How does a small protein grip a beta-sheet surface where greasy side chains lie among charged ones? Covering the nonpolar parts can pay, but any charge stripped of water in the process needs a new partner. That is the problem posed by this site on a BsuPI-type intracellular proteinase inhibitor domain protein from Paenibacillus. Every structure and binding effect here is computed, and however plausible, none has been measured.

The target: MPKYTHANSANEGTFTPFLITDKEVVLTSVIAMHVSPGNRIILQMEVGWEKPMNWDMGEIEIVLRKDAPDGPVVYWTLESCFVSAHTIVEQVEIGENPVHVYYLSVLSSEHRAIIVGPYLLKCTVME

The starting binder, a nanobody: EVQLVESGGGVVQPGGSLRLSCVASRITVGDNTMAWYRQTPGNQRDWLATIYSSGKLMYADSVKGRFTVSRDNAKNTVYLQMNSLRPEDTALYYCRDRSGEYWGQGTLVTVSS

A model of the two together, with the target as the first chain:
Amino acid sequence: MPKYTHANSANEGTFTPFLITDKEVVLTSVIAMHVSPGNRIILQMEVGWEKPMNWDMGEIEIVLRKDAPDGPVVYWTLESCFVSAHTIVEQVEIGENPVHVYYLSVLSSEHRAIIVGPYLLKCTVME
Amino acid sequence: EVQLVESGGGVVQPGGSLRLSCVASRITVGDNTMAWYRQTPGNQRDWLATIYSSGKLMYADSVKGRFTVSRDNAKNTVYLQMNSLRPEDTALYYCRDRSGEYWGQGTLVTVSS
């Protein structure tokens, strides 16, 4: 049973698309509140992105960090596309403290991704 | 097609160490991002560690300081050195590359006293 939810997002067209590099960029964050030890925290992540024209395949890394923008990594994935993608991924965390902050970050070590949106990070605290 | 074969699993006591190997064919490990995962029955696979083609390393917080990923390009092999093993590290361990839609059989690690 959900006891708390928080989400942040940006729609396509509300920001200028930008190339990401090997330097990690924080897209957004959420706060998981009302957490009791052992509660499941469901983190839903969405990233709309496309391949730069100078590559045959796009490549993006999606990172979820805990408690600080440079905090511990709790989720990582590597995704590819031939044109564009709306990548949707999920992580489940186990609550330890009454409040946890999560940060959604992206990078592309070979500069193979342009962030176009939408992007979203949503947390749901389950009893 | 790409083939990844994991090995090196076994039974070890808490606090012990194991070194896992992932031998690749049809891709060059030094030119690709490679990653290790593990899975317990009834659960999703958990990401553990990544080695980029550049040699840069990234670790899940749960294993940072205990696990080390490395590679030997001449043997086209990626390694996972696991130290200070705990019962909760008991799992089936897999390696993966960028194109890896398929999961091999994995290698079983059992940590029990």

Residues are numbered sequentially along each chain, not by an antibody scheme. Each step alters the baseline, meaning the best design so far.

We begin with T50M. In the binder's CDR2 loop, Thr50 rests against the target's Trp76. Does predicted binding go up, go down or stay flat?

Result: Down. The variant has no reliable modelled placement on the target. Methionine may be too long for this space, and Thr50 stays.

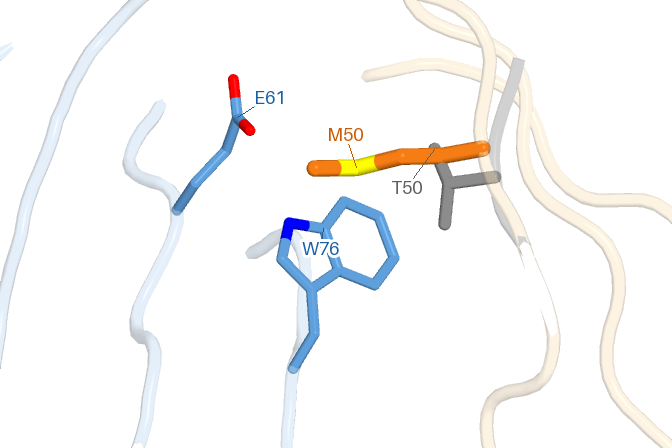
T50M beside the target's Glu61 and Trp76, with the old side chain gray, the new one orange and target residues blue. The close-ups each come from a single predicted structure, whose polar contacts are dashed; the description keeps to bonds found in a majority of the models.

Also in CDR2, Tyr52 lies against the target's Glu61 and hydrogen-bonds to both it and Trp76. How does predicted affinity change with Y52L?

Result: It falls, and the binding geometry becomes uncertain. Leucine offers no hydrogen bond, which probably leaves that carboxylate without a partner.

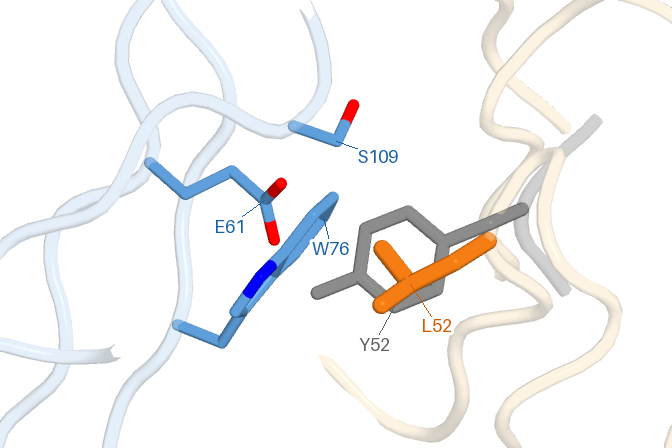
Y52L with the target's Glu61, Trp76 and Ser109.

The binder's Thr33, in CDR1, touches the target's Trp76 and Leu78. Is T33I predicted to bind less well than the baseline?

Result: No, far better, and it becomes the baseline. Ile33 meets the same residues, so the gain likely comes from swapping a hydroxyl for hydrocarbon that suits these nonpolar neighbours.

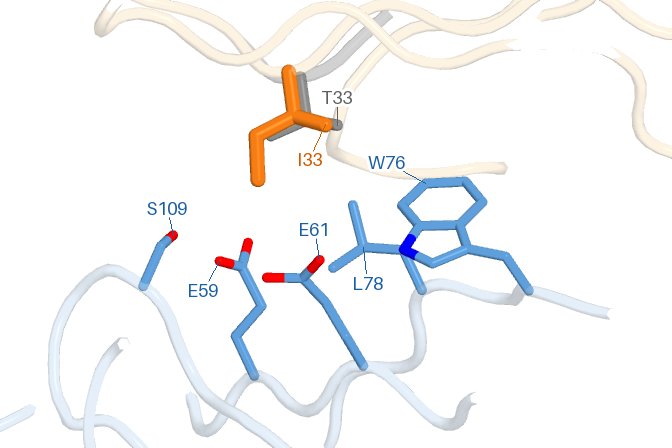
T33I among the target's Glu59, Glu61, Trp76, Leu78 and Ser109.

Y52E puts an acid in place of the binder tyrosine that bonds to the target's Glu61 and Trp76. Would you expect a gain or a loss?

Result: A large predicted loss, with no dependable model of the complex. Repulsion between the new carboxylate and Glu61 is a likely cause.

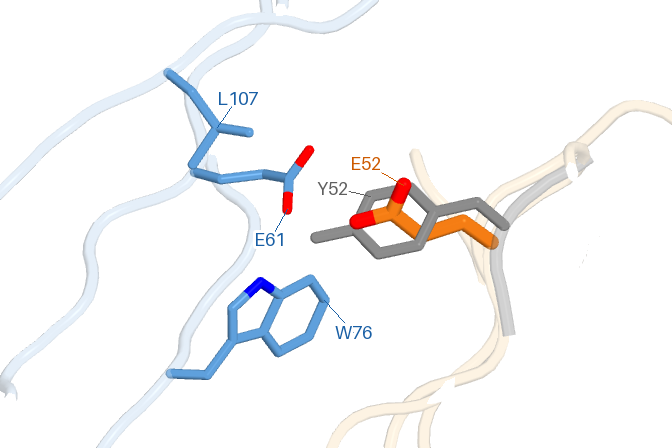
Y52E with the target's Glu61, Trp76 and Leu107.

Ala35, in the binder's CDR1, also contacts the target's Trp76. Is A35S predicted to be the better binder?

Result: No, comparable, so it is not kept. Ser35 only grazes Trp76, and the binder's Arg98 loses its close packing against the target's Glu59, apparently at little cost.

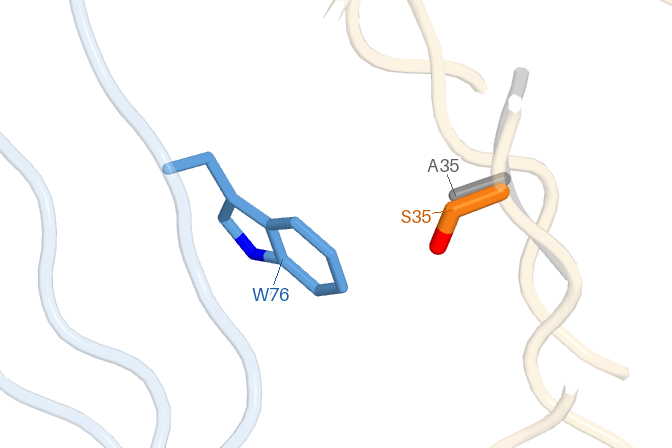
A35S next to the target's Trp76.

A35S/Y59M pairs that substitution beside the target's Trp76 with one at the binder's Tyr59, a CDR2 residue that just brushes the target's Val73. Is it correct to say the pair outperforms the baseline?

Result: Correct, in the prediction, and both are carried forward. Ser35 sits against Trp76, while Met59 is as peripheral as the tyrosine was. Since A35S alone was neutral, Y59M or the combination seems responsible, but the contacts do not show how.

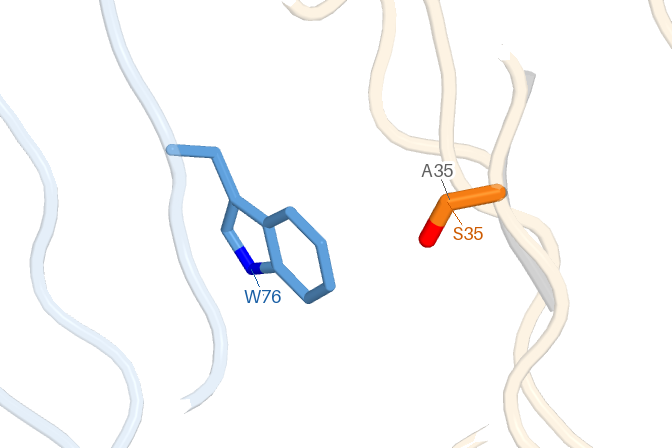
The A35S substitution of the pair, beside the target's Trp76.

The binder's Thr28, in CDR1, makes no lasting contact with the target. Does T28S move predicted binding up, down or neither?

Result: Neither. Serine also stays clear of the target, and Thr28 remains.

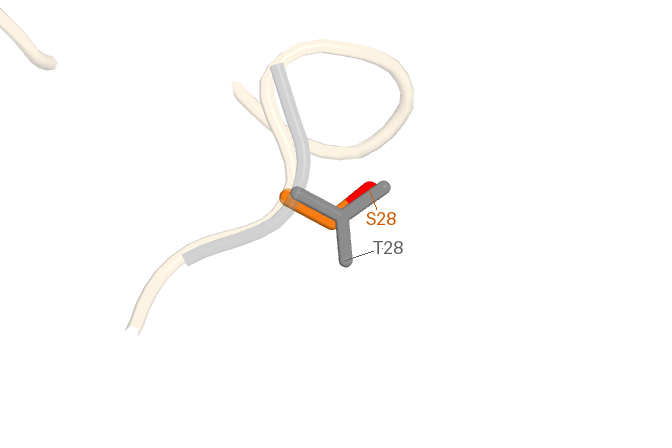
T28S, with no target residue near enough to draw.

M59F/R98L changes the binder's Met59, at the fringe of the target's Val73, and Arg98 in CDR3. That arginine lies along the target's Glu59 and Leu78 and now forms salt bridges with Glu59 and Glu110, despite the like charge of Arg112 nearby. What happens to predicted affinity?

Result: It falls sharply, and no convincing complex emerges. Losing the salt bridges is a plausible cause, though the phenylalanine's share cannot be separated out.

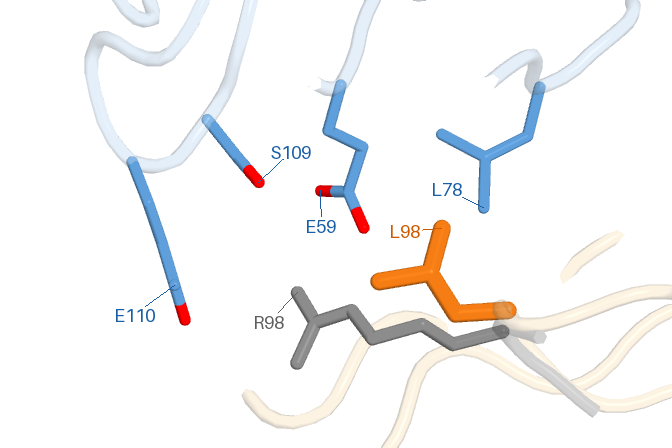
R98L laid onto the earlier design's pose, with the target's Glu59, Leu78, Ser109 and Glu110.

Next along the binder's CDR3, Ser99 has no persistent partner on the target. Is S99K expected to bind less well than the baseline?

Result: No, better, and it joins the baseline. Lys99 finds no stable partner either, so contacts do not explain the gain. Longer-range attraction to the target's glutamates is one guess.

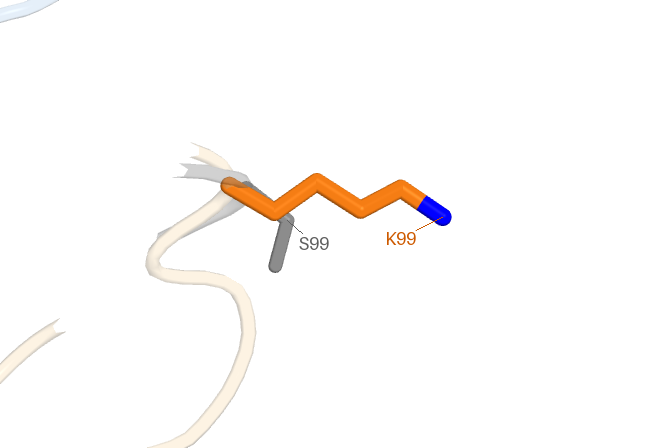
S99K, with no target residue close enough to show.

I33Y/Y52S enlarges the binder's Ile33, by now resting on the target's Trp76 alone, and shrinks Tyr52, the partner of the target's Glu61 and Trp76. Is that a gain or a loss?

Result: A heavy predicted loss, with the binder's position unresolved. Tyrosine may crowd position 33 and serine may fall short of Glu61, but either could be responsible.

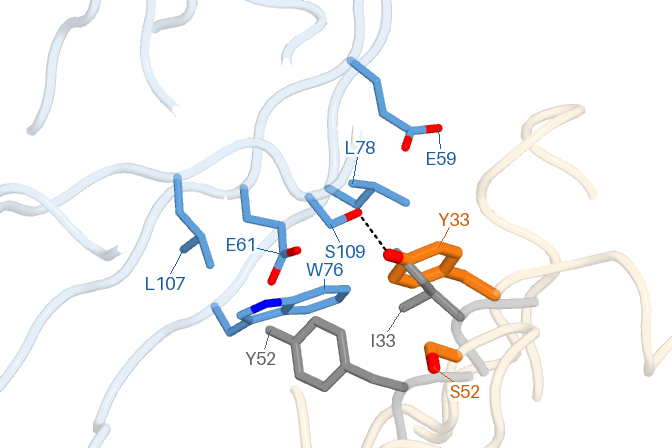
I33Y/Y52S amid the target's Glu59, Glu61, Trp76, Leu78, Leu107 and Ser109.

T50I/Y52W adds bulk at the binder's Thr50, against the target's Trp76, and at Tyr52, bonded to that tryptophan and to Glu61. Is this predicted to be the better binder?

Result: No, far worse, and it cannot be placed with confidence. Overcrowding would fit the earlier T50M result, although neither substitution is tested alone.

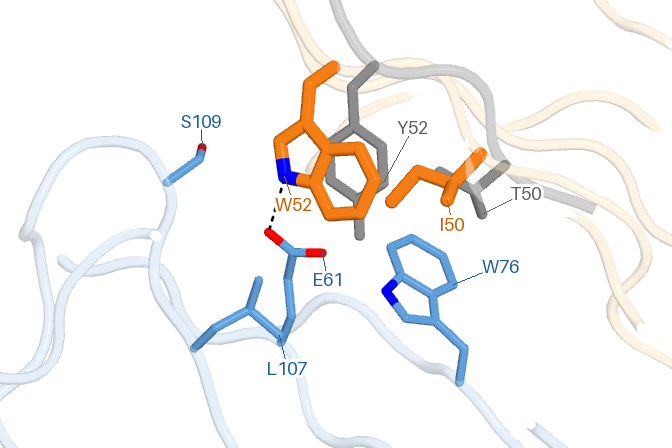
T50I/Y52W with the target's Glu61, Trp76, Leu107 and Ser109.

Y52R brings a positive charge to the spot where the binder's tyrosine hydrogen-bonds to the target's Glu61 and Trp76. Is it fair to say it beats the baseline?

Result: No, it is predicted to be on par, and Tyr52 stays. Arg52 forms a salt bridge with Glu61 but drops the bond to Trp76. The binder's Met58 gains contact with the target's Val63, while its Arg98 no longer nestles against the target's Glu59 and Leu78. These changes may roughly cancel.

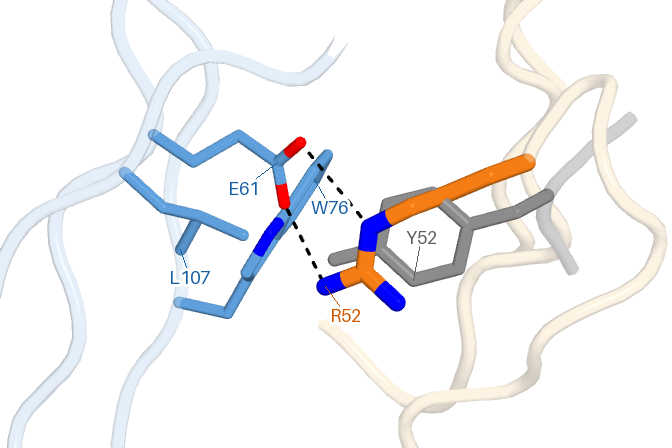
Y52R with the target's Glu61, Trp76 and Leu107.

Met58, in the binder's CDR2, lies across the target's Val73 and Trp76. Does M58F send predicted binding up, down or nowhere?

Result: Far down, with no trustworthy bound arrangement. Both side chains are nonpolar, so shape is the likely issue: a rigid ring may not fit where methionine can bend.

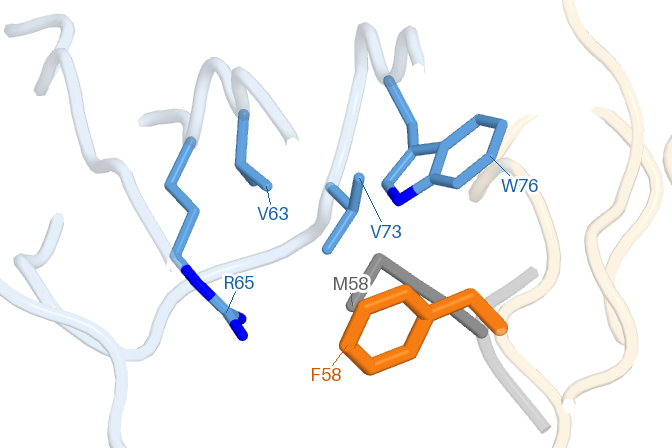
M58F near the target's Val63, Arg65, Val73 and Trp76.

T28S returns on the updated baseline, where the binder's Thr28 still sits away from the target. How does predicted affinity respond?

Result: It holds steady. Ser28 again engages nothing consistently and is not adopted.

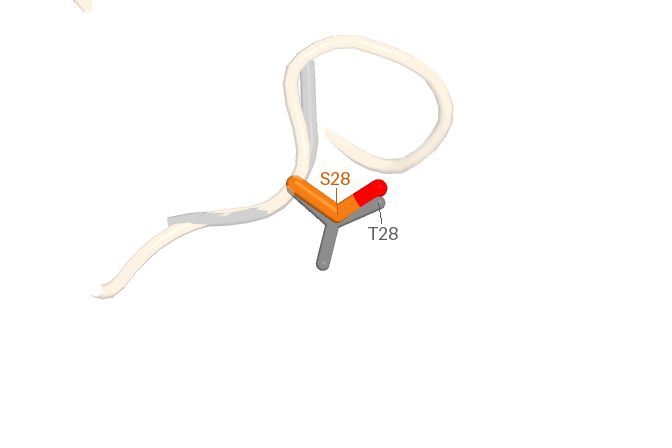
T28S on the updated baseline, with no target residue in drawing range.

I33S puts a small polar residue where the binder's Ile33 leans on the target's Trp76. Is it predicted to bind less well?

Result: Yes, much less well, and the modelled complex becomes unreliable. Together with T33I, this suggests that position 33 needs nonpolar bulk against the tryptophan.

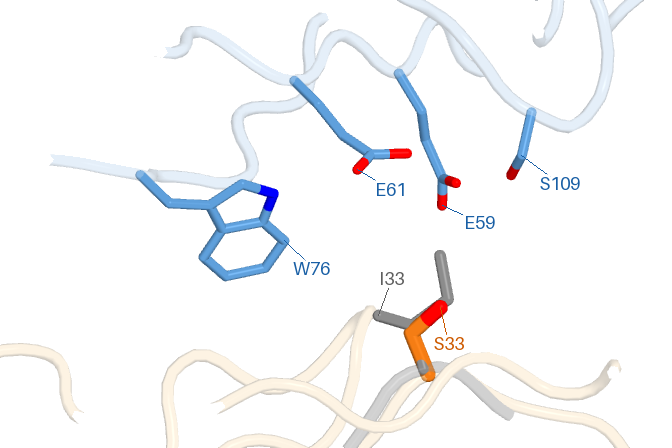
I33S with the target's Glu59, Glu61, Trp76 and Ser109.

Y52D/R98H replaces the binder's Tyr52, bonded to the target's Glu61 and Trp76, and its Arg98, which touches the target's Leu78 and pairs with Glu59 and Glu110. Would you call it a gain or a loss?

Result: A large predicted loss, without a credible binding mode. Aspartate probably repels Glu61, and the shorter, mostly neutral histidine is unlikely to keep arginine's salt bridges. Their separate effects are unknown.

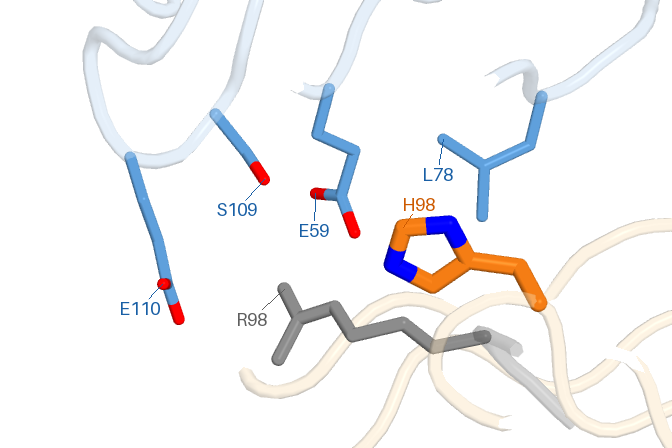
R98H laid onto the earlier design's pose, with the target's Glu59, Leu78, Ser109 and Glu110.

The best design carries T33I/A35S/Y59M/S99K and is predicted to bind far better than the start, with moderate confidence in its modelled interface.

Its sequence: EVQLVESGGGVVQPGGSLRLSCVASRITVGDNIMSWYRQTPGNQRDWLATIYSSGKLMMADSVKGRFTVSRDNAKNTVYLQMNSLRPEDTALYYCRDRKGEYWGQGTLVTVSS

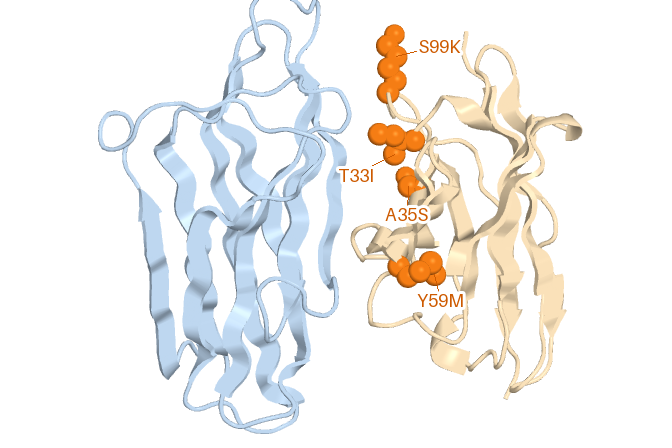
The final complex, with the target pale blue, the binder pale orange and side chains that differ from the start as orange spheres.

So what does this target want? The predictions favor a close fit around its Trp76, supplied by the binder's Ile33, Ser35, Trp47, Thr50 and Met58. That means branched hydrocarbon at 33, small residues at 35 and 50, and a flexible nonpolar chain at 58. In the framework, the binder's Trp47 also covers the target's Val73 and Tyr75, while its Asp61 touches the target's Pro72, makes a backbone hydrogen bond with Val73 and forms a salt bridge with Lys66. Neither framework position was varied.

The target's acids appear to want polar partners with reach: tyrosine or arginine at binder position 52 for Glu61, and arginine at 98 for Glu59 and Glu110, though Arg98 was only replaced alongside other substitutions. Met59 and Lys99 in the binder are favored for reasons the contacts leave unclear. The predictions argue against an acid or leucine at 52, serine at 33, extra bulk at 50 and a phenyl ring at 58.